The surface of Cmr5 covered by this antibody Fv is mostly helical, with a short loop at one edge. It is rich in arginine and glutamine, interspersed with acidic and hydrophobic side chains. Cmr5 belongs to type III-B CRISPR systems.

Target sequence: MTDSMWQTAHAIARDLVQRHCDPNELHKAFVYLRTHKNGEQFFRFLNALVQHGRFLVRSRRTLEYYKAMLEVCQQHLRAYRSDAEAMQQVLGWAIRLMRFYMTQQMRTERRPDRPRRRRRR

Starting design: VH: EVQLVESGGGLVQPGGSLRLSCAASGFILSKYYIHWVRQAPGKGLEWIGEILTGASYSNVHEKFKDRFTISVDKAKNSAYLQMNSLRAEDTAVYYCTRTDSKSVFEDGFDVWGQGTLVTVSS VL: DIQLTQSPSSLSASVGDRVTITCRASESLRVLVGNSLQWYQQKPGKAPKLLIYAANKLQSGVPSRFSGSGSGTDFTLTISSLQPEDFATYYCQQDWLGLTFGQGTKLEIK

In silico complex, binder last:
Amino acid sequence: MTDSMWQTAHAIARDLVQRHCDPNELHKAFVYLRTHKNGEQFFRFLNALVQHGRFLVRSRRTLEYYKAMLEVCQQHLRAYRSDAEAMQQVLGWAIRLMRFYMTQQMRTERRPDRPRRRRRR
Amino acid sequence: EVQLVESGGGLVQPGGSLRLSCAASGFILSKYYIHWVRQAPGKGLEWIGEILTGASYSNVHEKFKDRFTISVDKAKNSAYLQMNSLRAEDTAVYYCTRTDSKSVFEDGFDVWGQGTLVTVSS
Amino acid sequence: DIQLTQSPSSLSASVGDRVTITCRASESLRVLVGNSLQWYQQKPGKAPKLLIYAANKLQSGVPSRFSGSGSGTDFTLTISSLQPEDFATYYCQQDWLGLTFGQGTKLEIK
Repeated sequence: MTDSMWQTAHAIARDLVQRHCDPNELHKAFVYLRTHKNGEQFFRFLNALVQHGRFLVRSRRTLEYYKAMLEVCQQHLRAYRSDAEAMQQVLGWAIRLMRFYMTQQMRTERRPDRPRRRRRR
Repeated sequence: EVQLVESGGGLVQPGGSLRLSCAASGFILSKYYIHWVRQAPGKGLEWIGEILTGASYSNVHEKFKDRFTISVDKAKNSAYLQMNSLRAEDTAVYYCTRTDSKSVFEDGFDVWGQGTLVTVSS
Repeated sequence: DIQLTQSPSSLSASVGDRVTITCRASESLRVLVGNSLQWYQQKPGKAPKLLIYAANKLQSGVPSRFSGSGSGTDFTLTISSLQPEDFATYYCQQDWLGLTFGQGTKLEIK
């Protein structure tokens, strides 16, 4: 991976973690890309999830993940759409980085051991 | 002021090479795709390719991939179109234009350069 | 590539006329909550000028007599009352899968 591909993977991961996207949903899209080896079909797949996902999923949160995935991927991966191998490398690392960032976020969000003052005005 | 200015066009022999420049001012290149579009005399618009300037990653239409490359120089706030093995049918006005990387698929080419003429003739 | 076919290829009209130009895509341009379809005006010797983006959104500084409509595969540019400065060539453009322009529609004065 080139330095620019690494920067792209980090940008995707940071943006999707900020949007609270479930990395398992992005992994499903990555499996689709790996199977079909076609960057344009990957975008068709993401858009199909956005357009039709309300009839296929039980959670409105999952529908927001699909929208976030398409928005972030069109920003950062659109240029890769003719190079499915490079796209897979960037996306695969983005998923790993998402999981890493989310683990770090959980550690920093751990509650303090001592209670704070409870009286409010 | 947001502006794009093309330069580097001219007369070139078939088989020759030419590098076009697209100088940007009034905005930060790294948040944009820069596109190259050409128009042969009396003909329609033809997309050549794009570069995501922040990642310096380009996507050139398959028709041109073997002869044309797109690059960026962030220090000069400029994008480039390198054209090799030029043919008579490459005679056209060449434009650069932009789209915001955050709103692609639903965005338009809101700023165009004035165009630079390339003539490929024996 | 997604093909865009404009109709008509050319037309003649008088100042004050209502003009419609159509653009048909070979596959749906619905993306996210919108459509990846733009309209441009081009006068001889000039760069194209963006009129409409996302099928129906008017670009800043464009007169309100221009409007866009349609969804999916069928789109229309309308000029509600033609002005002398509107005689030009009009292009539709998609940016969904690849990037393509329609072949153009030349609008001439009658």

Binder residues carry H: for the heavy chain or L: for the light, numbered sequentially along each; unprefixed residues are the target's. Every structure and binding effect described here is computed, not measured. Each trial edits the best design so far, called the incumbent.

The first trial puts threonine in place of H:Ser101, a CDR-H3 residue that grazes Gln74 and Gln75. The variant is predicted to associate far less readily than the incumbent. Threonine brushes only Gln75, and CDR-H2 loses its polar links to Arg81, Ser82 and Asp83. The added branch may shift the loop enough to unsettle its neighbours.

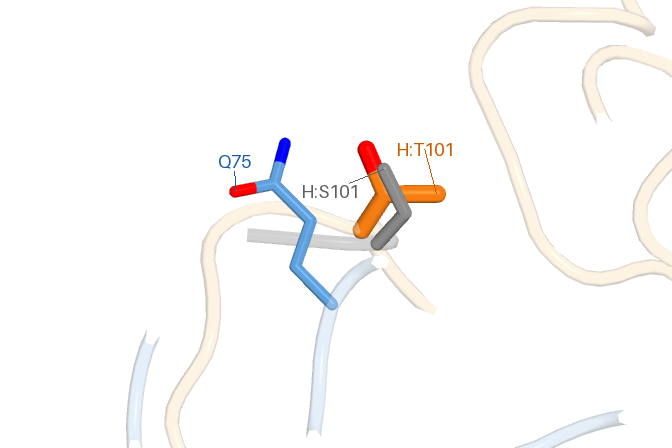
Threonine in place of H:Ser101 beside Gln75, with the old side chain gray, the new one orange and target residues blue. These views use one predicted model apiece and draw its polar contacts as dashes; the text follows the consensus of the predictions, so the two can differ.

Next comes threonine in place of H:Glu106, which has no steady hold on the target from CDR-H3. The edit is predicted to preserve affinity, and the incumbent stays. Threonine just reaches Arg78, while H:Glu50 loses its salt bridge to that residue. The glutamate's charge appears dispensable.

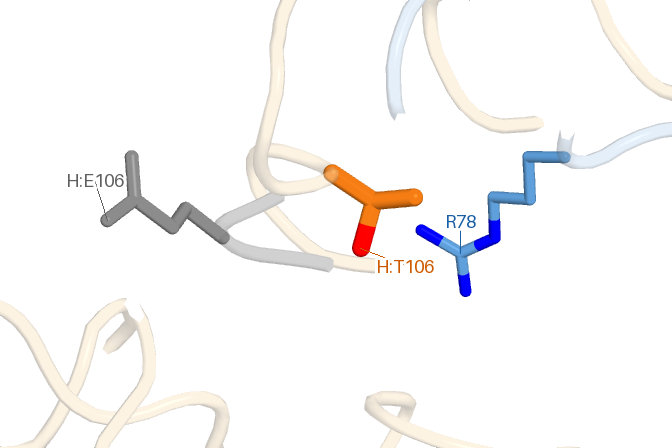
Threonine in place of H:Glu106 near Arg78, with the old binder laid onto the new pose.

In the same loop, threonine in place of H:Val104 alters a side chain resting against Gln74 and Arg78. The change impairs modelled binding. Threonine keeps only a glancing contact with Gln74. Since the two residues have nearly the same shape, the likely fault is a hydroxyl where a methyl had met the target's side-chain carbons.

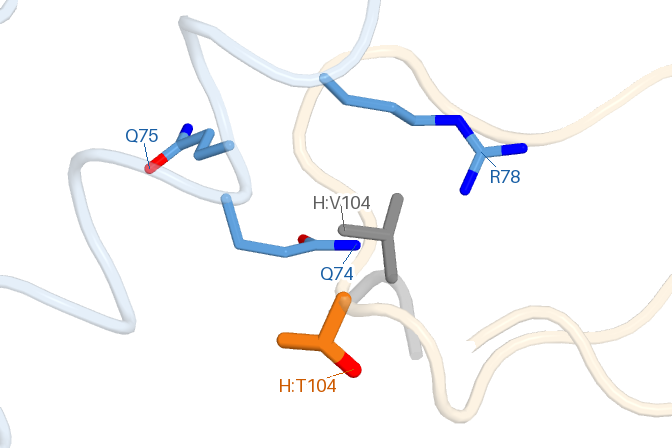
Threonine in place of H:Val104, with Gln74, Gln75 and Arg78.

Leucine in place of L:Glu27 changes the CDR-L1 residue that forms a salt bridge with Arg44. The predicted effect on binding is strongly negative. The variant has no reliable pose, so its contacts cannot be read, but leucine cannot pair with arginine, and that pairing plausibly anchors this edge of the interface.

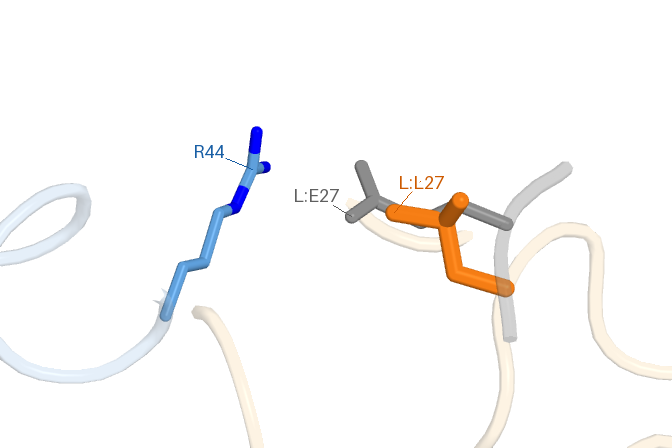
Leucine in place of L:Glu27, with Arg44.

The following trial puts lysine in place of L:Leu99, which lies in CDR-L3 at the fringe of Arg78. With this edit, computed binding is much worse. The lysine brings its positive charge close to Arg78, and CDR-H2 loses bonds to Arg81, Ser4 and Asp83. Repulsion is the probable cause.

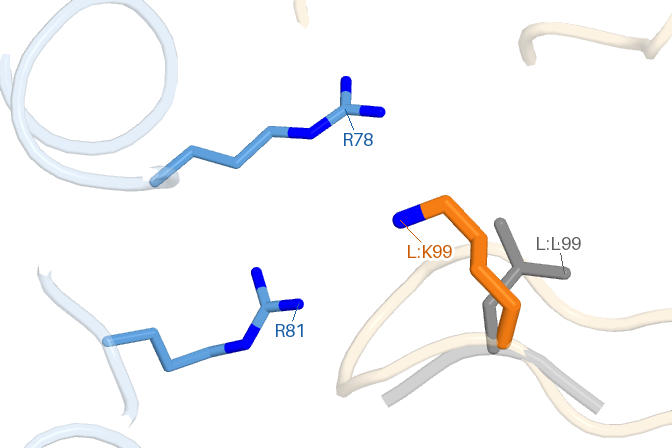
Lysine in place of L:Leu99, with Arg78 and Arg81.

Lysine in place of L:Leu32 tests a CDR-L1 residue that packs against Leu70 and Glu71 and makes backbone hydrogen bonds with Asn47 and Gln51. Predicted binding falls sharply. Lysine retains all these contacts, so they do not explain the loss. One possibility is the cost of drawing a charge out of water beside Leu70.

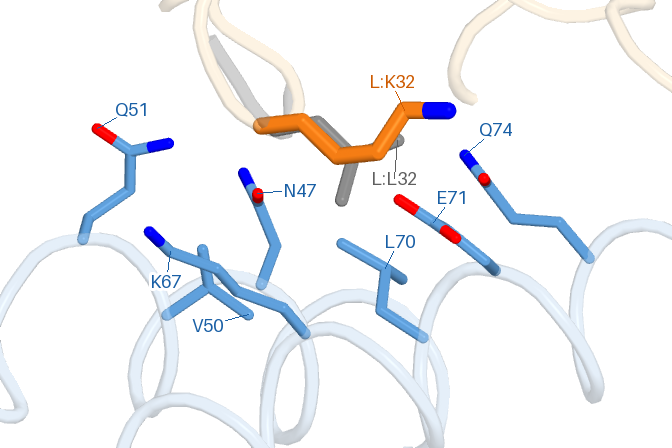
Lysine in place of L:Leu32, among Asn47, Val50, Gln51, Lys67, Leu70, Glu71 and Gln74.

Back in CDR-H3, glutamate in place of H:Phe105 replaces a ring lying against Phe43, Gln74 and Arg78. This variant is expected to associate less readily than the incumbent. Glutamate finds no lasting partner, and the salt bridge from L:Asp95 to Arg78 disappears. Even near an arginine, a broad nonpolar face seems more useful here than an opposite charge.

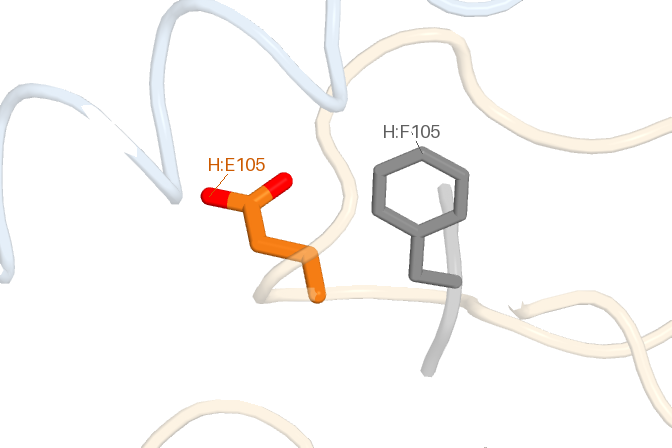
Glutamate in place of H:Phe105, with the old binder laid onto the new pose and no target residue close enough to draw.

Proline in place of H:Ala55 alters a CDR-H2 residue joined to Ser4 by a backbone hydrogen bond. The edit is predicted to enhance affinity, and the variant becomes the incumbent. Proline keeps the bond and also packs against Ser4, although H:Tyr57 loses its hydrogen bond to Asp83. The ring probably adds contact surface and may stiffen the loop in a suitable shape.

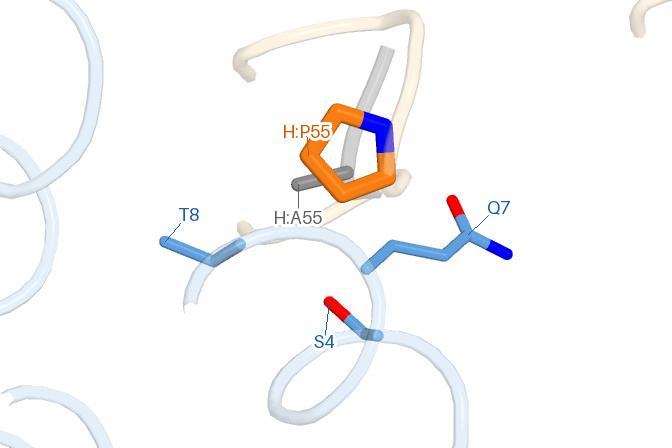
Proline in place of H:Ala55, with Ser4, Gln7 and Thr8.

With H:Pro55 carried forward, lysine goes in place of H:Tyr33, a CDR-H1 residue that hydrogen-bonds to the backbone of Gln75 and leans on Arg78. The substitution weakens computed binding. Both interactions vanish, as does the bond between H:Pro55 and Ser4, and the new charge sits near Arg78. Lost contacts and repulsion may each contribute.

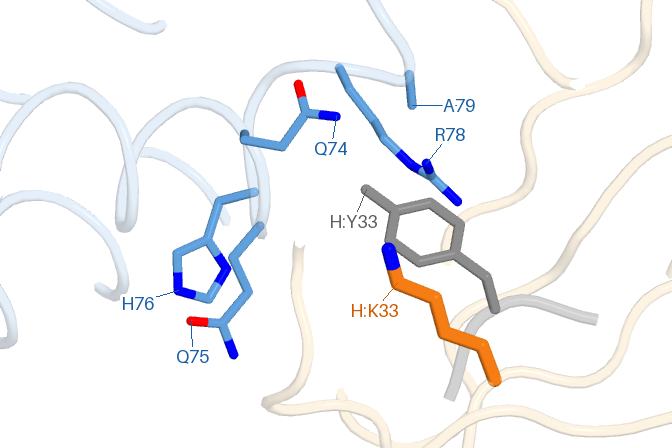
Lysine in place of H:Tyr33, with Gln74, Gln75, His76, Arg78 and Ala79.

Arginine in place of H:Ser56 lengthens a CDR-H2 side chain that only skims Ser4. Its modelled effect on binding is negative. Arginine makes no consistent contact, and H:Pro55 no longer packs against Ser4. The bulkier residue may disturb its neighbour while offering nothing in return.

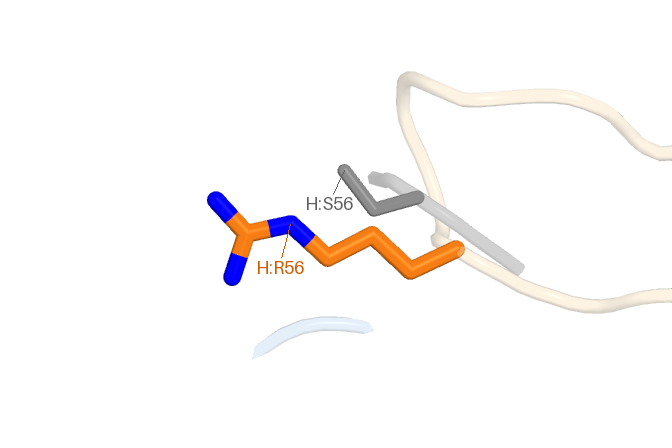
Arginine in place of H:Ser56, with no target residue close enough to draw.

Phenylalanine in place of H:Tyr33 returns to the residue that engages the Gln75 backbone and Arg78. Under this edit, predicted binding is far worse. The ring, lacking only its hydroxyl, loses steady contact altogether. Lysine also gives up the backbone bond, which suggests that the hydroxyl holds tyrosine in position, though the contacts do not show why phenylalanine costs more.

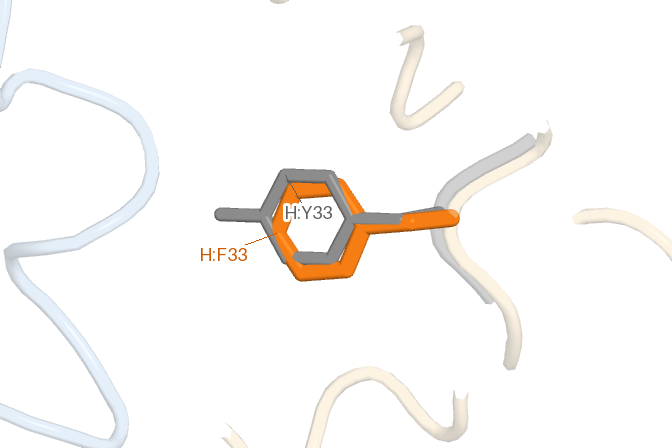
Phenylalanine in place of H:Tyr33, with the old binder laid onto the new pose and no target residue close enough to draw.

Glutamate in place of L:Asp95 extends a CDR-L3 acid that, in the current incumbent, has only marginal contact with Arg78. Computed binding goes down. Glutamate nevertheless forms a salt bridge with Arg78, so the contacts leave the result unexplained. A new ion pair need not repay the cost of accommodating a longer side chain.

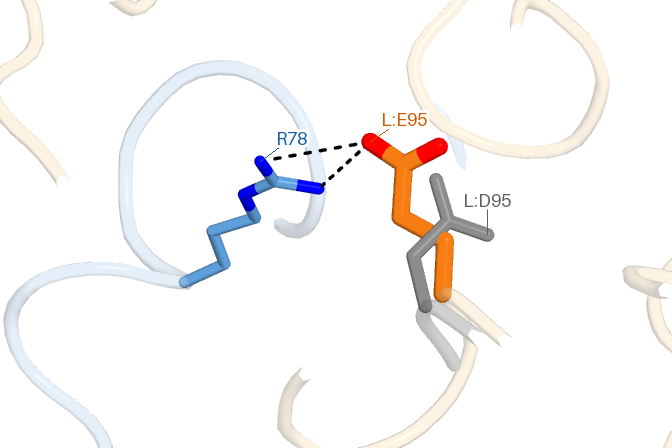
Glutamate in place of L:Asp95, with Arg78.

Lysine in place of H:Tyr57 changes a CDR-H2 residue packed against Ala79 and Tyr80. The variant is predicted to associate more readily and takes over as incumbent. Lysine keeps that packing and adds a salt bridge to Asp83. H:Tyr33 shifts from Gln75 and Arg78 to Ala79, which H:Leu52 now also touches, while H:Glu50 lets go of Arg78. Lysine likely suits the site because its carbon chain supplies the packing while its tip reaches an acid.

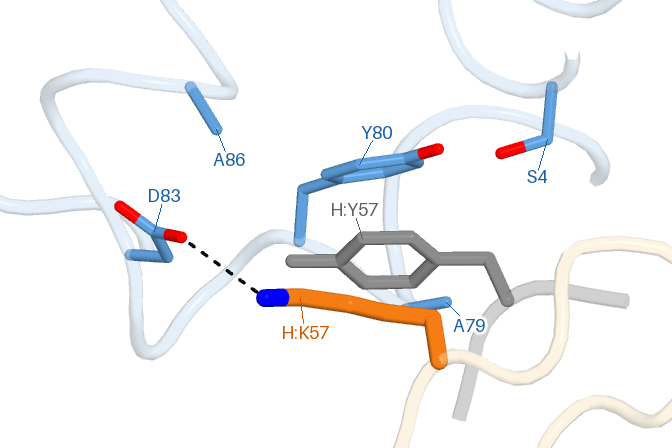
Lysine in place of H:Tyr57, with Ser4, Ala79, Tyr80, Asp83 and Ala86.

On the incumbent bearing H:Pro55 and H:Lys57, leucine goes in place of H:Lys102, which rests on Gln75 from CDR-H3. Predicted affinity is essentially preserved, and the edit is not adopted. Leucine still packs there and gains a backbone hydrogen bond with Gln75. The contact apparently needs only an aliphatic side chain, charged or not.

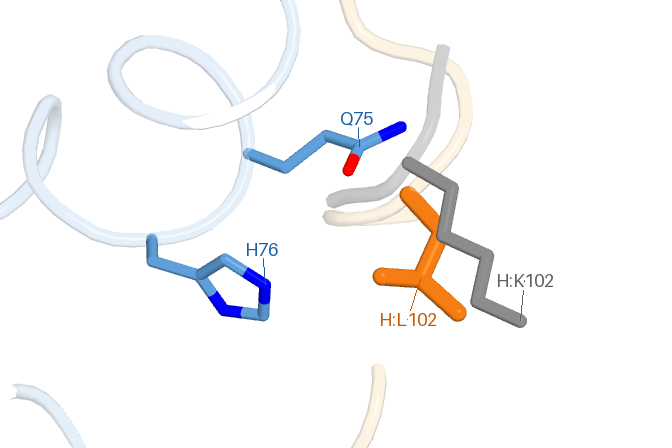
Leucine in place of H:Lys102, with Gln75 and His76.

Tyrosine in place of L:Arg30 alters a CDR-L1 residue that makes a backbone hydrogen bond with Asn47 and both packs against and hydrogen-bonds to Gln51. The change leaves modelled binding about the same, and the incumbent stands. Tyrosine keeps the backbone bond and the packing but drops the hydrogen bond to Gln51. L:Val31 gains contact with Asn47 as L:Trp96 loses a backbone bond with Arg78, so gains and losses may cancel.

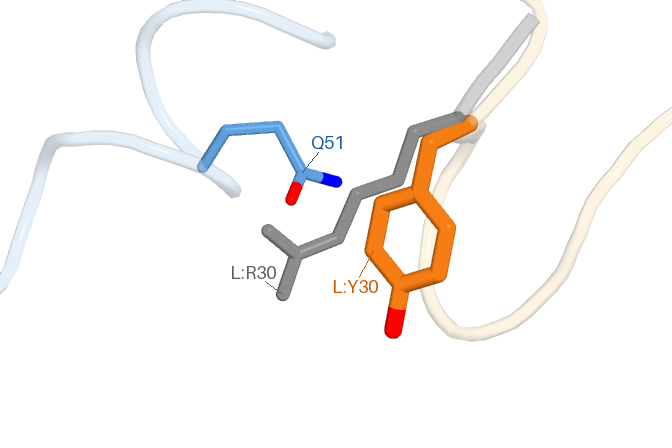
Tyrosine in place of L:Arg30, with Gln51.

The best design overall carries proline in place of H:Ala55 and lysine in place of H:Tyr57. It is predicted to bind far better than the starting design, and its interface is modelled with confidence.

Final design: VH: EVQLVESGGGLVQPGGSLRLSCAASGFILSKYYIHWVRQAPGKGLEWIGEILTGPSKSNVHEKFKDRFTISVDKAKNSAYLQMNSLRAEDTAVYYCTRTDSKSVFEDGFDVWGQGTLVTVSS VL: DIQLTQSPSSLSASVGDRVTITCRASESLRVLVGNSLQWYQQKPGKAPKLLIYAANKLQSGVPSRFSGSGSGTDFTLTISSLQPEDFATYYCQQDWLGLTFGQGTKLEIK

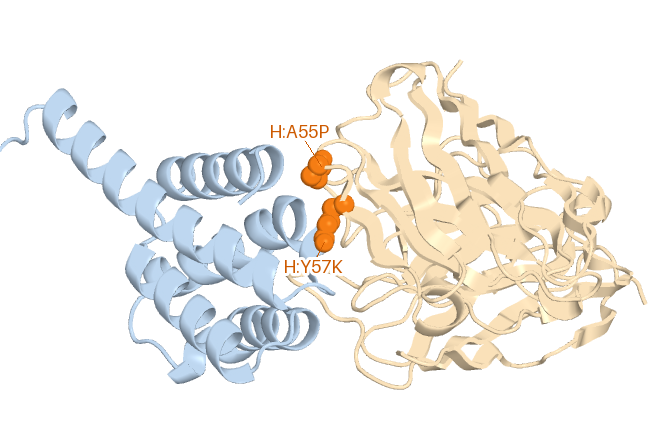
The whole final complex, with the target pale blue, the binder pale orange and side chains that differ from the start as orange spheres.

Against this target, the predictions favor an acid at L:27 facing Arg44, a hydroxyl-bearing ring at H:33 bonding to the backbone around Gln75 and Ala79, and nonpolar side chains at H:104, H:105 and L:32 against Arg78, Gln74 and Leu70. In CDR-H2 they favor proline at H:55 and lysine at H:57, which spans Ala79 and Tyr80 to reach Asp83. H:Glu50, H:Asn59, L:Trp96 and L:Leu97 also contribute contacts, but remain untested. H:102, H:106 and L:30 tolerate the replacements tried.

The predictions disfavor positive charge beside Arg78, polar groups at the nonpolar packing positions, and larger residues at H:56, H:101 or L:95, even where the extra reach yields a salt bridge.